# An antibody Fv against a Deinococcus GntR-type protein

The starting design was an antibody Fv set against the HTH gntR-type domain-containing protein from Deinococcus.

Target sequence: MLHLRVDPHSGIPIYLQILTTIKDAIEHGVLRQGDTLPTVRQLATEHRIAPNTVMKAYSELQREGLIESRPGVGTVIIAPSTTTRDLRVNSAIEHFRDAALRLRGLGVPRTTLQEVLSETYGTEEP

Starting design: VH: EVQLEESGGGLVTPGGSLRLSCAASGYTLSRYAMSWVRQTPEKRLEWVAFIFGPNSLTSYPDTVKGRFTISRDDAKNTLYLQMSSLQSEDTAMYYCTRDEKGTIRYWGRGTTLTVSS VL: QAVVTQESALTTSPGETVTLTCRSSTGAVTTANNANWVQEKPDHLFTGLIGATNNRMAGVPVRFSGSLIGGKAALTITGAQTEDEAIYFCALRYNIQWVFGGGTKLTVL

Computed backbone of the complex, before any changes:
Amino acid sequence: MLHLRVDPHSGIPIYLQILTTIKDAIEHGVLRQGDTLPTVRQLATEHRIAPNTVMKAYSELQREGLIESRPGVGTVIIAPSTTTRDLRVNSAIEHFRDAALRLRGLGVPRTTLQEVLSETYGTEEP
Amino acid sequence: EVQLEESGGGLVTPGGSLRLSCAASGYTLSRYAMSWVRQTPEKRLEWVAFIFGPNSLTSYPDTVKGRFTISRDDAKNTLYLQMSSLQSEDTAMYYCTRDEKGTIRYWGRGTTLTVSS
Amino acid sequence: QAVVTQESALTTSPGETVTLTCRSSTGAVTTANNANWVQEKPDHLFTGLIGATNNRMAGVPVRFSGSLIGGKAALTITGAQTEDEAIYFCALRYNIQWVFGGGTKLTVL
């Protein structure tokens, strides 16, 4: 069960604190596509937050296309996991950079690397 | 350099309480997901708590729900695990870990909790 | 509760390729399970190797690779070395929670 800390004295509405926390968690890959959030009632009860406040946060997330309600399952994250894809892409870029640095150290000219890259994307793409 | 150092372990009788600490250096603790993971005497690893973000989003498995509380002190850059109603099954080496975008990369050296009558 | 199962022990030799597997009681392992591989060496030294199924963490030797094979997560060590003798844990993600396997003790003789 997810638990949130909210600060009623911060001057930021509680629903916005909930909304921002969940969006930040999605951005950082802490919450991912297919994950379930607690029901409005569960989250409100366990965290002592007014149900309408949680409902407002969830409605905003749904309007933004980040979550959807699934009967019998709960509220599900539907945003693609950009963090997982970003990790895979960043790792691949790091390996590519390392390879390019090794080739540079061996004296391979920049134009040769450009030719290899062009061949990689050449006739194999439609 | 990222470093994690756990402390506060010891011997506790069943039903007792104990707070573990994890001092983090080399980064701002609140910017990352942090977890507590324990290794039992049978060498099994069990995730027991996680915390993320400035607003302290937390979660626990059912096995420790209601007995364990993860928290942090941002001024001291320190993670805590408050444990209560301890049982012999809680005997383990406790590690704090840092997740980065869903990967469990950094581990501390651990602190030992023994629950024995 | 999901159960994650690994080989209890495997033996290999220097220079050989060895593959460790990680099976889920709930069905085939997919990228949604965000498989992680963690190495434990003496004395209780834990190091993350692989995250997100196949993402090798910075500083991890290239001989370590992660994949999905036959509905299981897999850690492959291509050209095992004597310092790879260790216990290897997989962790699978289920709805924001992690479940670890029992660990595989790899012996390199």
């Amino acid at each position: 069960m997810l638990h949130l800390r909210v600060d009623p004295h911060s001057g930021i509405p509680i629903y916005l604190q909930i909304l921002t926390t969940i969006k930040d968690a999605i951005e950082h890959g802490v919450l991912r596509q297919g994950d379930t959030l607690p029901t409005v009632r569960q989250l409100a009860t366990e965290h002592r937050i007014a149900p309408n406040t949680v409902m407002k946060a969830y409605s905003e997330l749904q309007r933004e296309g980040l979550i959807e309600s699934r009967p019998g399952v709960g509220t599900v994250i539907i945003a693609p996991s950009t963090t997982t894809r970003d990790l895979r892409v960043n790792s691949a870029i790091e390996h590519f950079r390392d390879a390019a640095l090794r080739l540079r150290g061996l004296g391979v000219p920049r134009t040769t690397l450009q030719e290899v890259l062009s061949e990689t994307y050449g006739t194999e793409e439609p | 350099e990222v470093q994690l150092e756990e402390s506060g372990g010891g011997l506790v009788t069943p039903g007792g309480s104990l707070r573990l600490s994890c001092a983090a250096s080399g980064y701002t603790l609140s910017r990352y997901a942090m977890s507590w993971v324990r290794q039992t005497p049978e060498k099994r690893l069990e995730w027991v708590a996680f915390i993320f973000g400035p607003n302290s989003l937390t979660s626990y498995p059912d096995t420790v729900k209601g007995r364990f509380t993860i928290s942090r002190d941002d001024a001291k850059n320190t993670l805590y695990l408050q444990m209560s109603s301890l049982q012999s099954e809680d005997t383990a080496m406790y590690y704090c870990t840092r997740d980065e975008k869903g990967t469990i990369r950094y581990w501390g050296r651990g602190t030992t909790l023994t629950v024995s009558s | 509760q999901a159960v994650v199962t690994q080989e209890s022990a495997l033996t290999t030799s220097p220079g050989e390729t060895v593959t460790l597997t990680c099976r889920s009681s709930t069905g085939a392992v997919t990228t949604a399970n965000n498989a992680n591989w963690v190495q434990e060496k003496p004395d209780h030294l834990f190091t993350g190797l692989i995250g997100a199924t196949n993402n090798r963490m910075a500083g991890v030797p290239v001989r370590f690779s992660g994949s999905l094979i036959g509905g299981k997560a897999a850690l492959t060590i291509t050209g095992a070395q004597t310092e790879d003798e260790a216990i290897y844990f997989c962790a699978l993600r289920y709805n924001i929670q992690w479940v670890f396997g029992g660990g595989t003790k790899l012996t390199v003789l």

Residues are numbered sequentially along each chain rather than by an antibody scheme, and those of the binder are marked VH or VL. All structures and binding effects here were computed, and none was measured.

CDR-H2 lay along the target's N-terminal segment, where VH Asn55 and Thr58 paired backbone to backbone with target Arg5 and His3. VH Leu57 nestled against target Leu2, Leu4 and Thr21, while VH Phe52 covered target Asp24, Ala25, His28 and Val30. CDR-L3 held the adjoining loop: VL Arg93 made a salt bridge with target Asp35, and VL Asn95 hydrogen-bonded to target Thr36. CDR-H3 and CDR-L2 reached the target's C-terminal helix.

Each mutant was built on the best design so far, called the reference, and compared with it.

## CDR-L2 and the C-terminal helix

The first mutant changed VL Arg56 to Ser and was predicted to leave binding about the same. The arginine had only grazed target Ser91 and His95, and the serine still brushed His95. The long, charged side chain seemed to contribute little, and the starting design remained the reference.

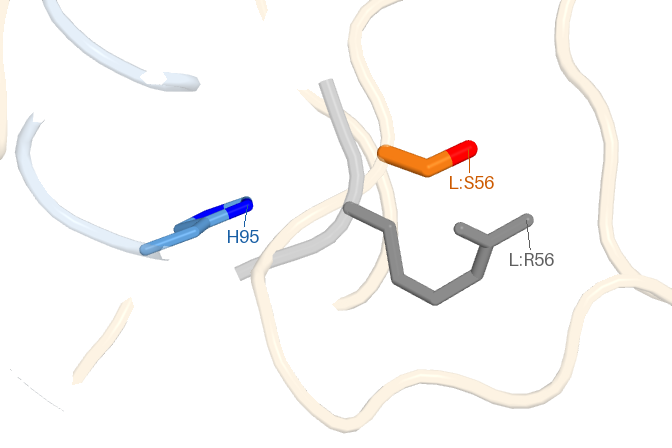
VL Arg56 to Ser near target His95, with the old side chain in gray, the new one in orange and target residues in blue. Each close-up shows one of several predicted models, with close polar atoms joined by dashes; the text counts only contacts that most of the models share.

## CDR-H2 and the target's N-terminus

The next mutant combined VH Leu57 to Ser, VH Glu100 to Asn and VL Asn95 to Gln. It was predicted to diminish binding sharply and was dropped. No reliable pose emerged, so the new contacts could not be read. Serine would cover less of target Leu2 and Leu4 than leucine had, and the longer glutamine might miss the hydrogen bonds to target Thr36. VH Glu100, in CDR-H3, had lacked a steady partner. The blame could not be assigned to any one substitution.

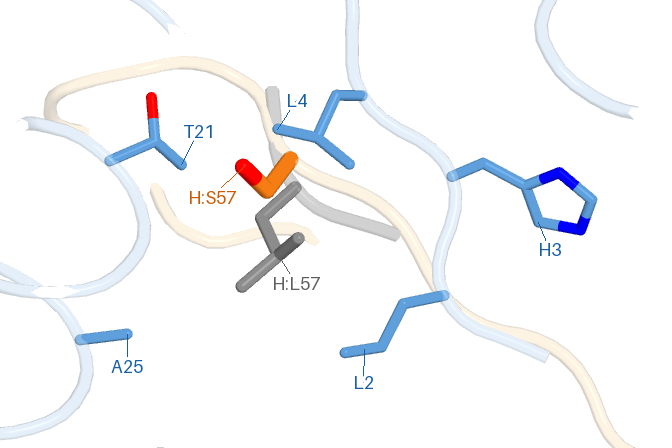
VH Leu57 to Ser, laid onto the earlier design's pose, with target Leu2, Leu4 and Thr21.

VH Thr58 to Tyr was predicted to boost binding. The backbone pairing with target His3 survived, and the ring now rested against target His3 and Arg5, whose flat side-chain groups suit an aromatic neighbour. VH Ser56 also gained a backbone hydrogen bond with target Arg5, although VH Tyr60 lost its contact with His3. Added packing over the paired strands probably explained the gain, and this mutant became the reference.

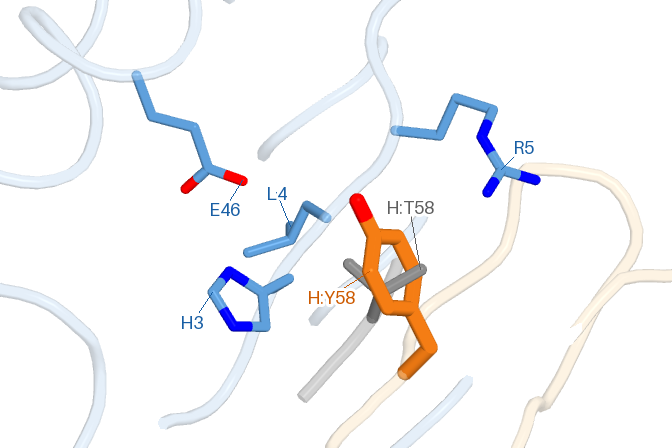
VH Thr58 to Tyr, with target His3, Leu4 and Arg5.

## The loops around the C-terminal helix

In CDR-L2, VL Met57 to Leu made no appreciable difference to predicted binding. The methionine had just skimmed target His95, and the shorter, branched leucine found no steady partner. VL Asn95 picked up a contact with target Asp35, but the reference stood.

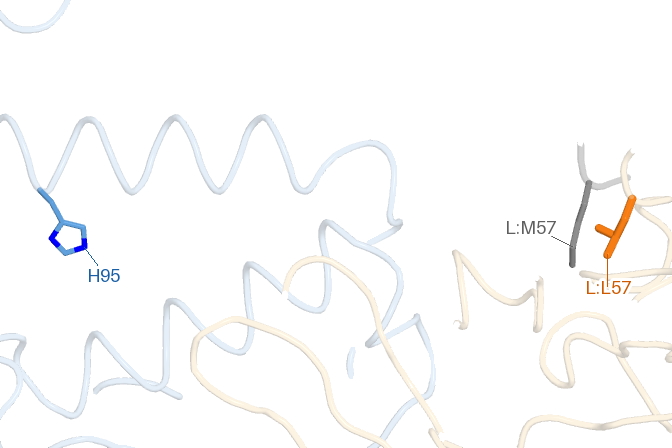
VL Met57 to Leu, with target His95.

Next door, VL Ala58 to Gly was likewise predicted to be neutral. The alanine had touched target His95 and hydrogen-bonded to it through its backbone, and glycine kept neither interaction. This edge of CDR-L2 apparently carried little load, and the substitution was not kept.

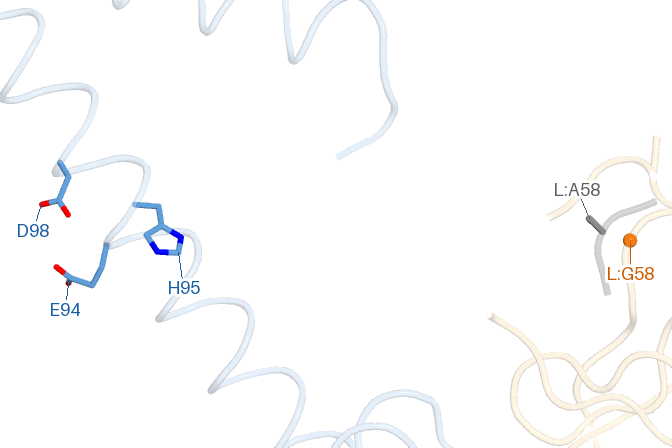
VL Ala58 to Gly, with target Glu94, His95 and Asp98.

With VH Lys101 to Tyr, in CDR-H3, predicted binding again stayed level. The lysine had lain against target His28 and Leu87, with its backbone bonded to target Arg32. Tyrosine lost that bond, kept the packing and extended to target Asn90, Ser91 and Glu94. Nearby, VH Arg31 gained a salt bridge with target Glu94. The broader footprint did not explain the flat result, and the reference was unchanged.

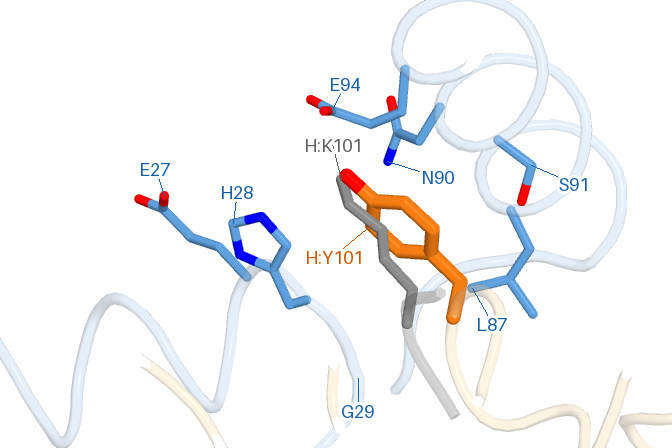
VH Lys101 to Tyr, with target His28, Leu87, Asn90, Ser91 and Glu94.

## CDR-L3 and the loop from target Val30 to Thr36

Shortening VL Ile96 to Val had little predicted effect on binding. Valine preserved the contact with target Leu2 and also touched target Asp35. Either branched hydrophobic residue seemed adequate here, and isoleucine stayed.

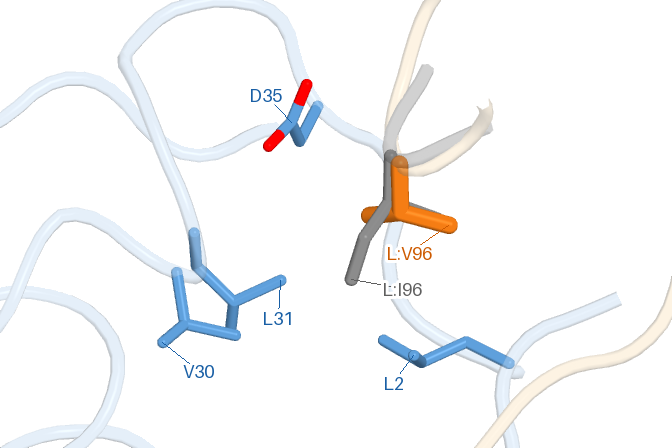
VL Ile96 to Val, with target Leu2 and Asp35.

VH Arg105 to Phe, VL Arg93 to Glu and VL Ile96 to Ser were made together, and the model predicted that they would greatly diminish binding. VL Arg93 had bonded to the backbone of target Val30 and paired with target Asp35, despite lying near the like-charged target Arg32. Glutamate traded those bonds for a salt bridge with Arg32. VL Ser96 hydrogen-bonded to the Val30 backbone and Asp35 but no longer covered target Leu2. VH position 105, in CDR-H3, had no steady contact either way. The new polar bonds may have been a poor exchange, though no single cause was isolated. The mutant was discarded.

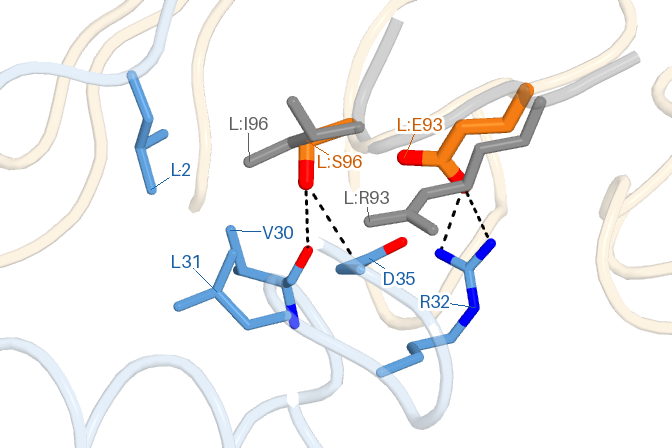
VL Ile96 to Ser and VL Arg93 to Glu, with target Leu2, Val30, Arg32 and Asp35.

## CDR-H2 together with CDR-H3

A mutant carrying VH Asn55 to Tyr, VH Ser59 to Asp and VH Arg105 to Gly was predicted to diminish binding. The pose shifted, and VH Tyr55 gave up the asparagine's hydrogen bond to target Thr21, leaning on target Gln17 and pairing its backbone with target Arg5. VH Asp59 kept the serine's bond to the backbone of target Met1 and added packing against Met1 and Leu2. VH position 105 still had no steady partner. The bulky ring may have suited the Thr21 site poorly, but it was not tested alone. The reference held.

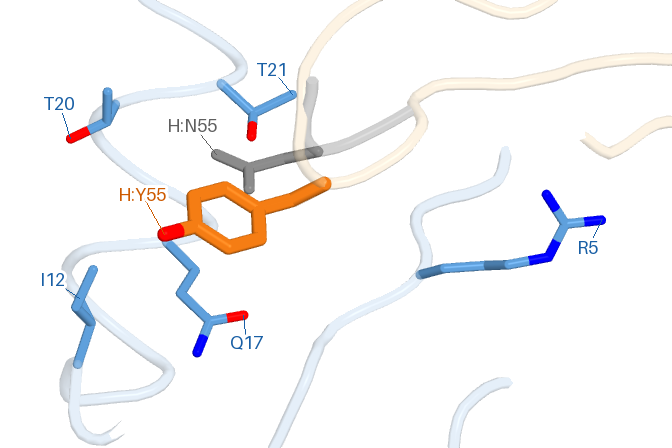
VH Asn55 to Tyr, with target Arg5, Gln17 and Thr21.

Predicted binding also diminished when VH Tyr58 to Phe was combined with VH Gly102 to Arg and VL Asn55 to Tyr. The phenylalanine kept the backbone pairing and packing with target His3, but touched Leu4 instead of Arg5. VH Gly102 had made only light contact with target Gly29 and Arg32, whereas arginine pressed against both and brought two positive charges together. In CDR-L2, VL Tyr55 lost the asparagine's faint contact with target Ser91. Charge repulsion was one plausible cause, and the set was not kept.

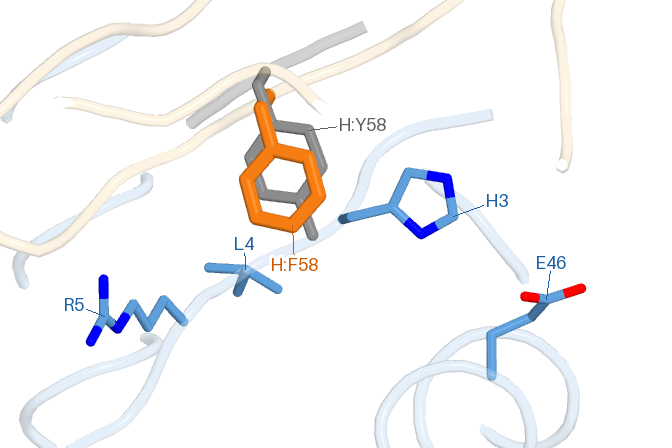
VH Tyr58 to Phe, with target His3, Leu4 and Arg5.

VH Tyr58 to Phe and VH Gly102 to Arg were then joined by VH Ser59 to Pro. This combination was predicted to diminish binding severely and was rejected. The model could not place the mutant with confidence. Proline has neither serine's hydroxyl nor a backbone NH, so it might have broken the bond to target Met1 or distorted the strand, but that remained conjecture.

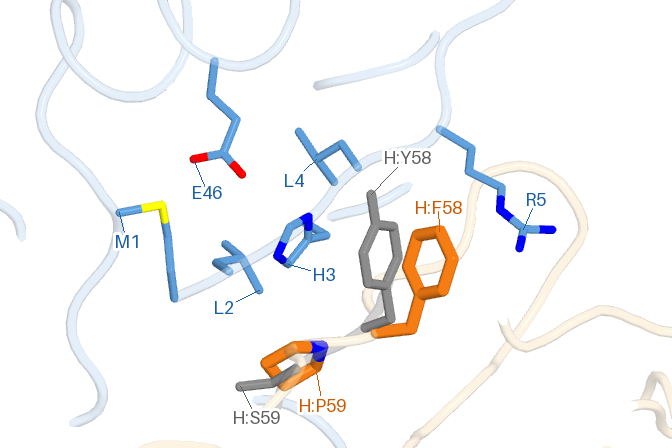
VH Tyr58 to Phe and VH Ser59 to Pro, with target Met1, Leu2, His3 and Arg5.

On its own, VH Gly102 to Arg was predicted to diminish binding. The arginine crowded against target Arg32 and formed a salt bridge with target Asp35, while VL Arg93 lost its own bridge to that aspartate. VH Leu57 also lost contact with target Leu31. Extra bulk and positive charge beside Arg32 probably hurt, and may have contributed to both preceding losses. Glycine stayed.

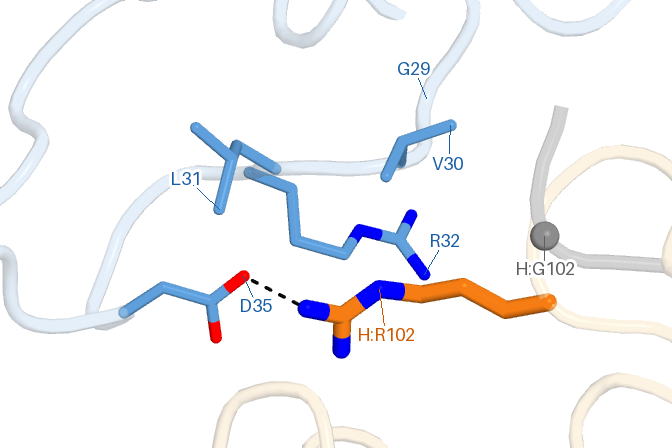
VH Gly102 to Arg, with target Gly29, Arg32 and Asp35.

## CDR-H1 and the target's helices

Together, VH Ala33 to Gln, VH Phe52 to Tyr and VH Lys101 to Asn were predicted to boost binding. VH Gln33 reached target Val30, which alanine had scarcely met. VH Tyr52 kept the phenylalanine's packing and added a hydrogen bond to target Asp24, a natural partner for its hydroxyl. VH Asn101 left target His28, Leu87 and Arg32 for Arg88. The pose shifted, with VH Thr28 now bonded to target Asp98 and VH Arg31 against target Glu94 and Arg97. The credit could not be divided, and all three substitutions entered the new reference.

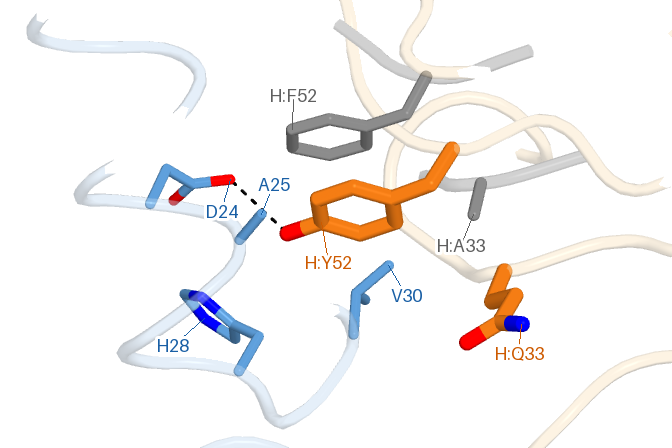
VH Phe52 to Tyr and VH Ala33 to Gln, with target Asp24, Ala25, His28 and Val30.

VH Tyr32 to Trp was predicted to boost binding further. The tyrosine had touched target Glu94 and hydrogen-bonded to target Asp98. Tryptophan gave up that bond but spread across target Ser91, Glu94 and His95. New hydrogen bonds linked the VH Gly26 backbone to target Arg102, VH Glu100 to target His95, and VH Asn101 to target Ser91. The larger ring probably seated the heavy chain more snugly on the helix, and it was kept.

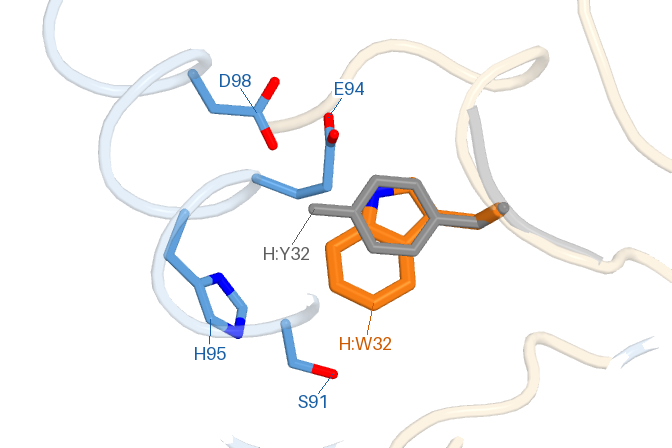
VH Tyr32 to Trp, with target Ser91, Glu94, His95 and Asp98.

## The whole interface

That last mutant was the best overall, with a confidently modelled interface and predicted binding far above the start. Its substitutions all lay in VH: Tyr32 to Trp, Ala33 to Gln, Phe52 to Tyr, Thr58 to Tyr and Lys101 to Asn.

Final design: VH: EVQLEESGGGLVTPGGSLRLSCAASGYTLSRWQMSWVRQTPEKRLEWVAFIYGPNSLYSYPDTVKGRFTISRDDAKNTLYLQMSSLQSEDTAMYYCTRDENGTIRYWGRGTTLTVSS VL: QAVVTQESALTTSPGETVTLTCRSSTGAVTTANNANWVQEKPDHLFTGLIGATNNRMAGVPVRFSGSLIGGKAALTITGAQTEDEAIYFCALRYNIQWVFGGGTKLTVL

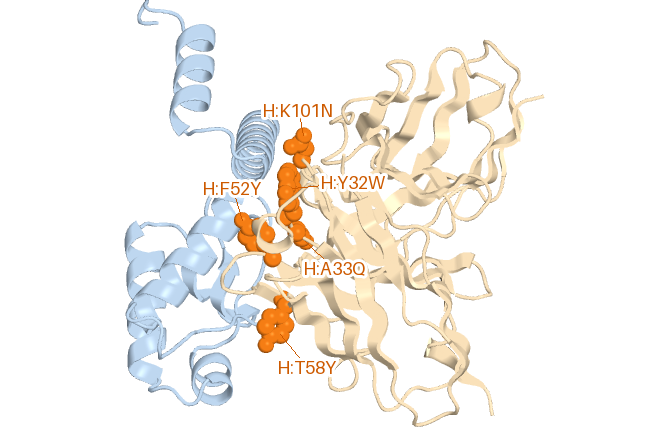
The final complex, with the target in pale blue, the binder in pale orange and side chains that differ from the start as orange spheres.

The predictions favored large aromatic side chains at two sites, each supported by a single substitution: tyrosine at VH 58 over target His3, and tryptophan at VH 32 on the helix around target Glu94. Tyrosine at VH 52, bonded to target Asp24, was favored as a group with VH Gln33 and Asn101.

The best designs also preserved CDR-H2's backbone pairing with the target's N-terminus, VH Asn55 bonded to target Thr21, and hydrophobic side chains at VH 57 and VL 96 against target Leu2. VL Arg93 and Asn95 held target Asp35 and Thr36. The changes tried at VL 56 to 58 made little difference.

The clearest thing to avoid was arginine at VH 102, beside target Arg32, where the small glycine fared better. Serine at VH 57 or VL 96, glutamate at VL 93 and proline at VH 59 also looked risky, though each was tested only alongside other substitutions.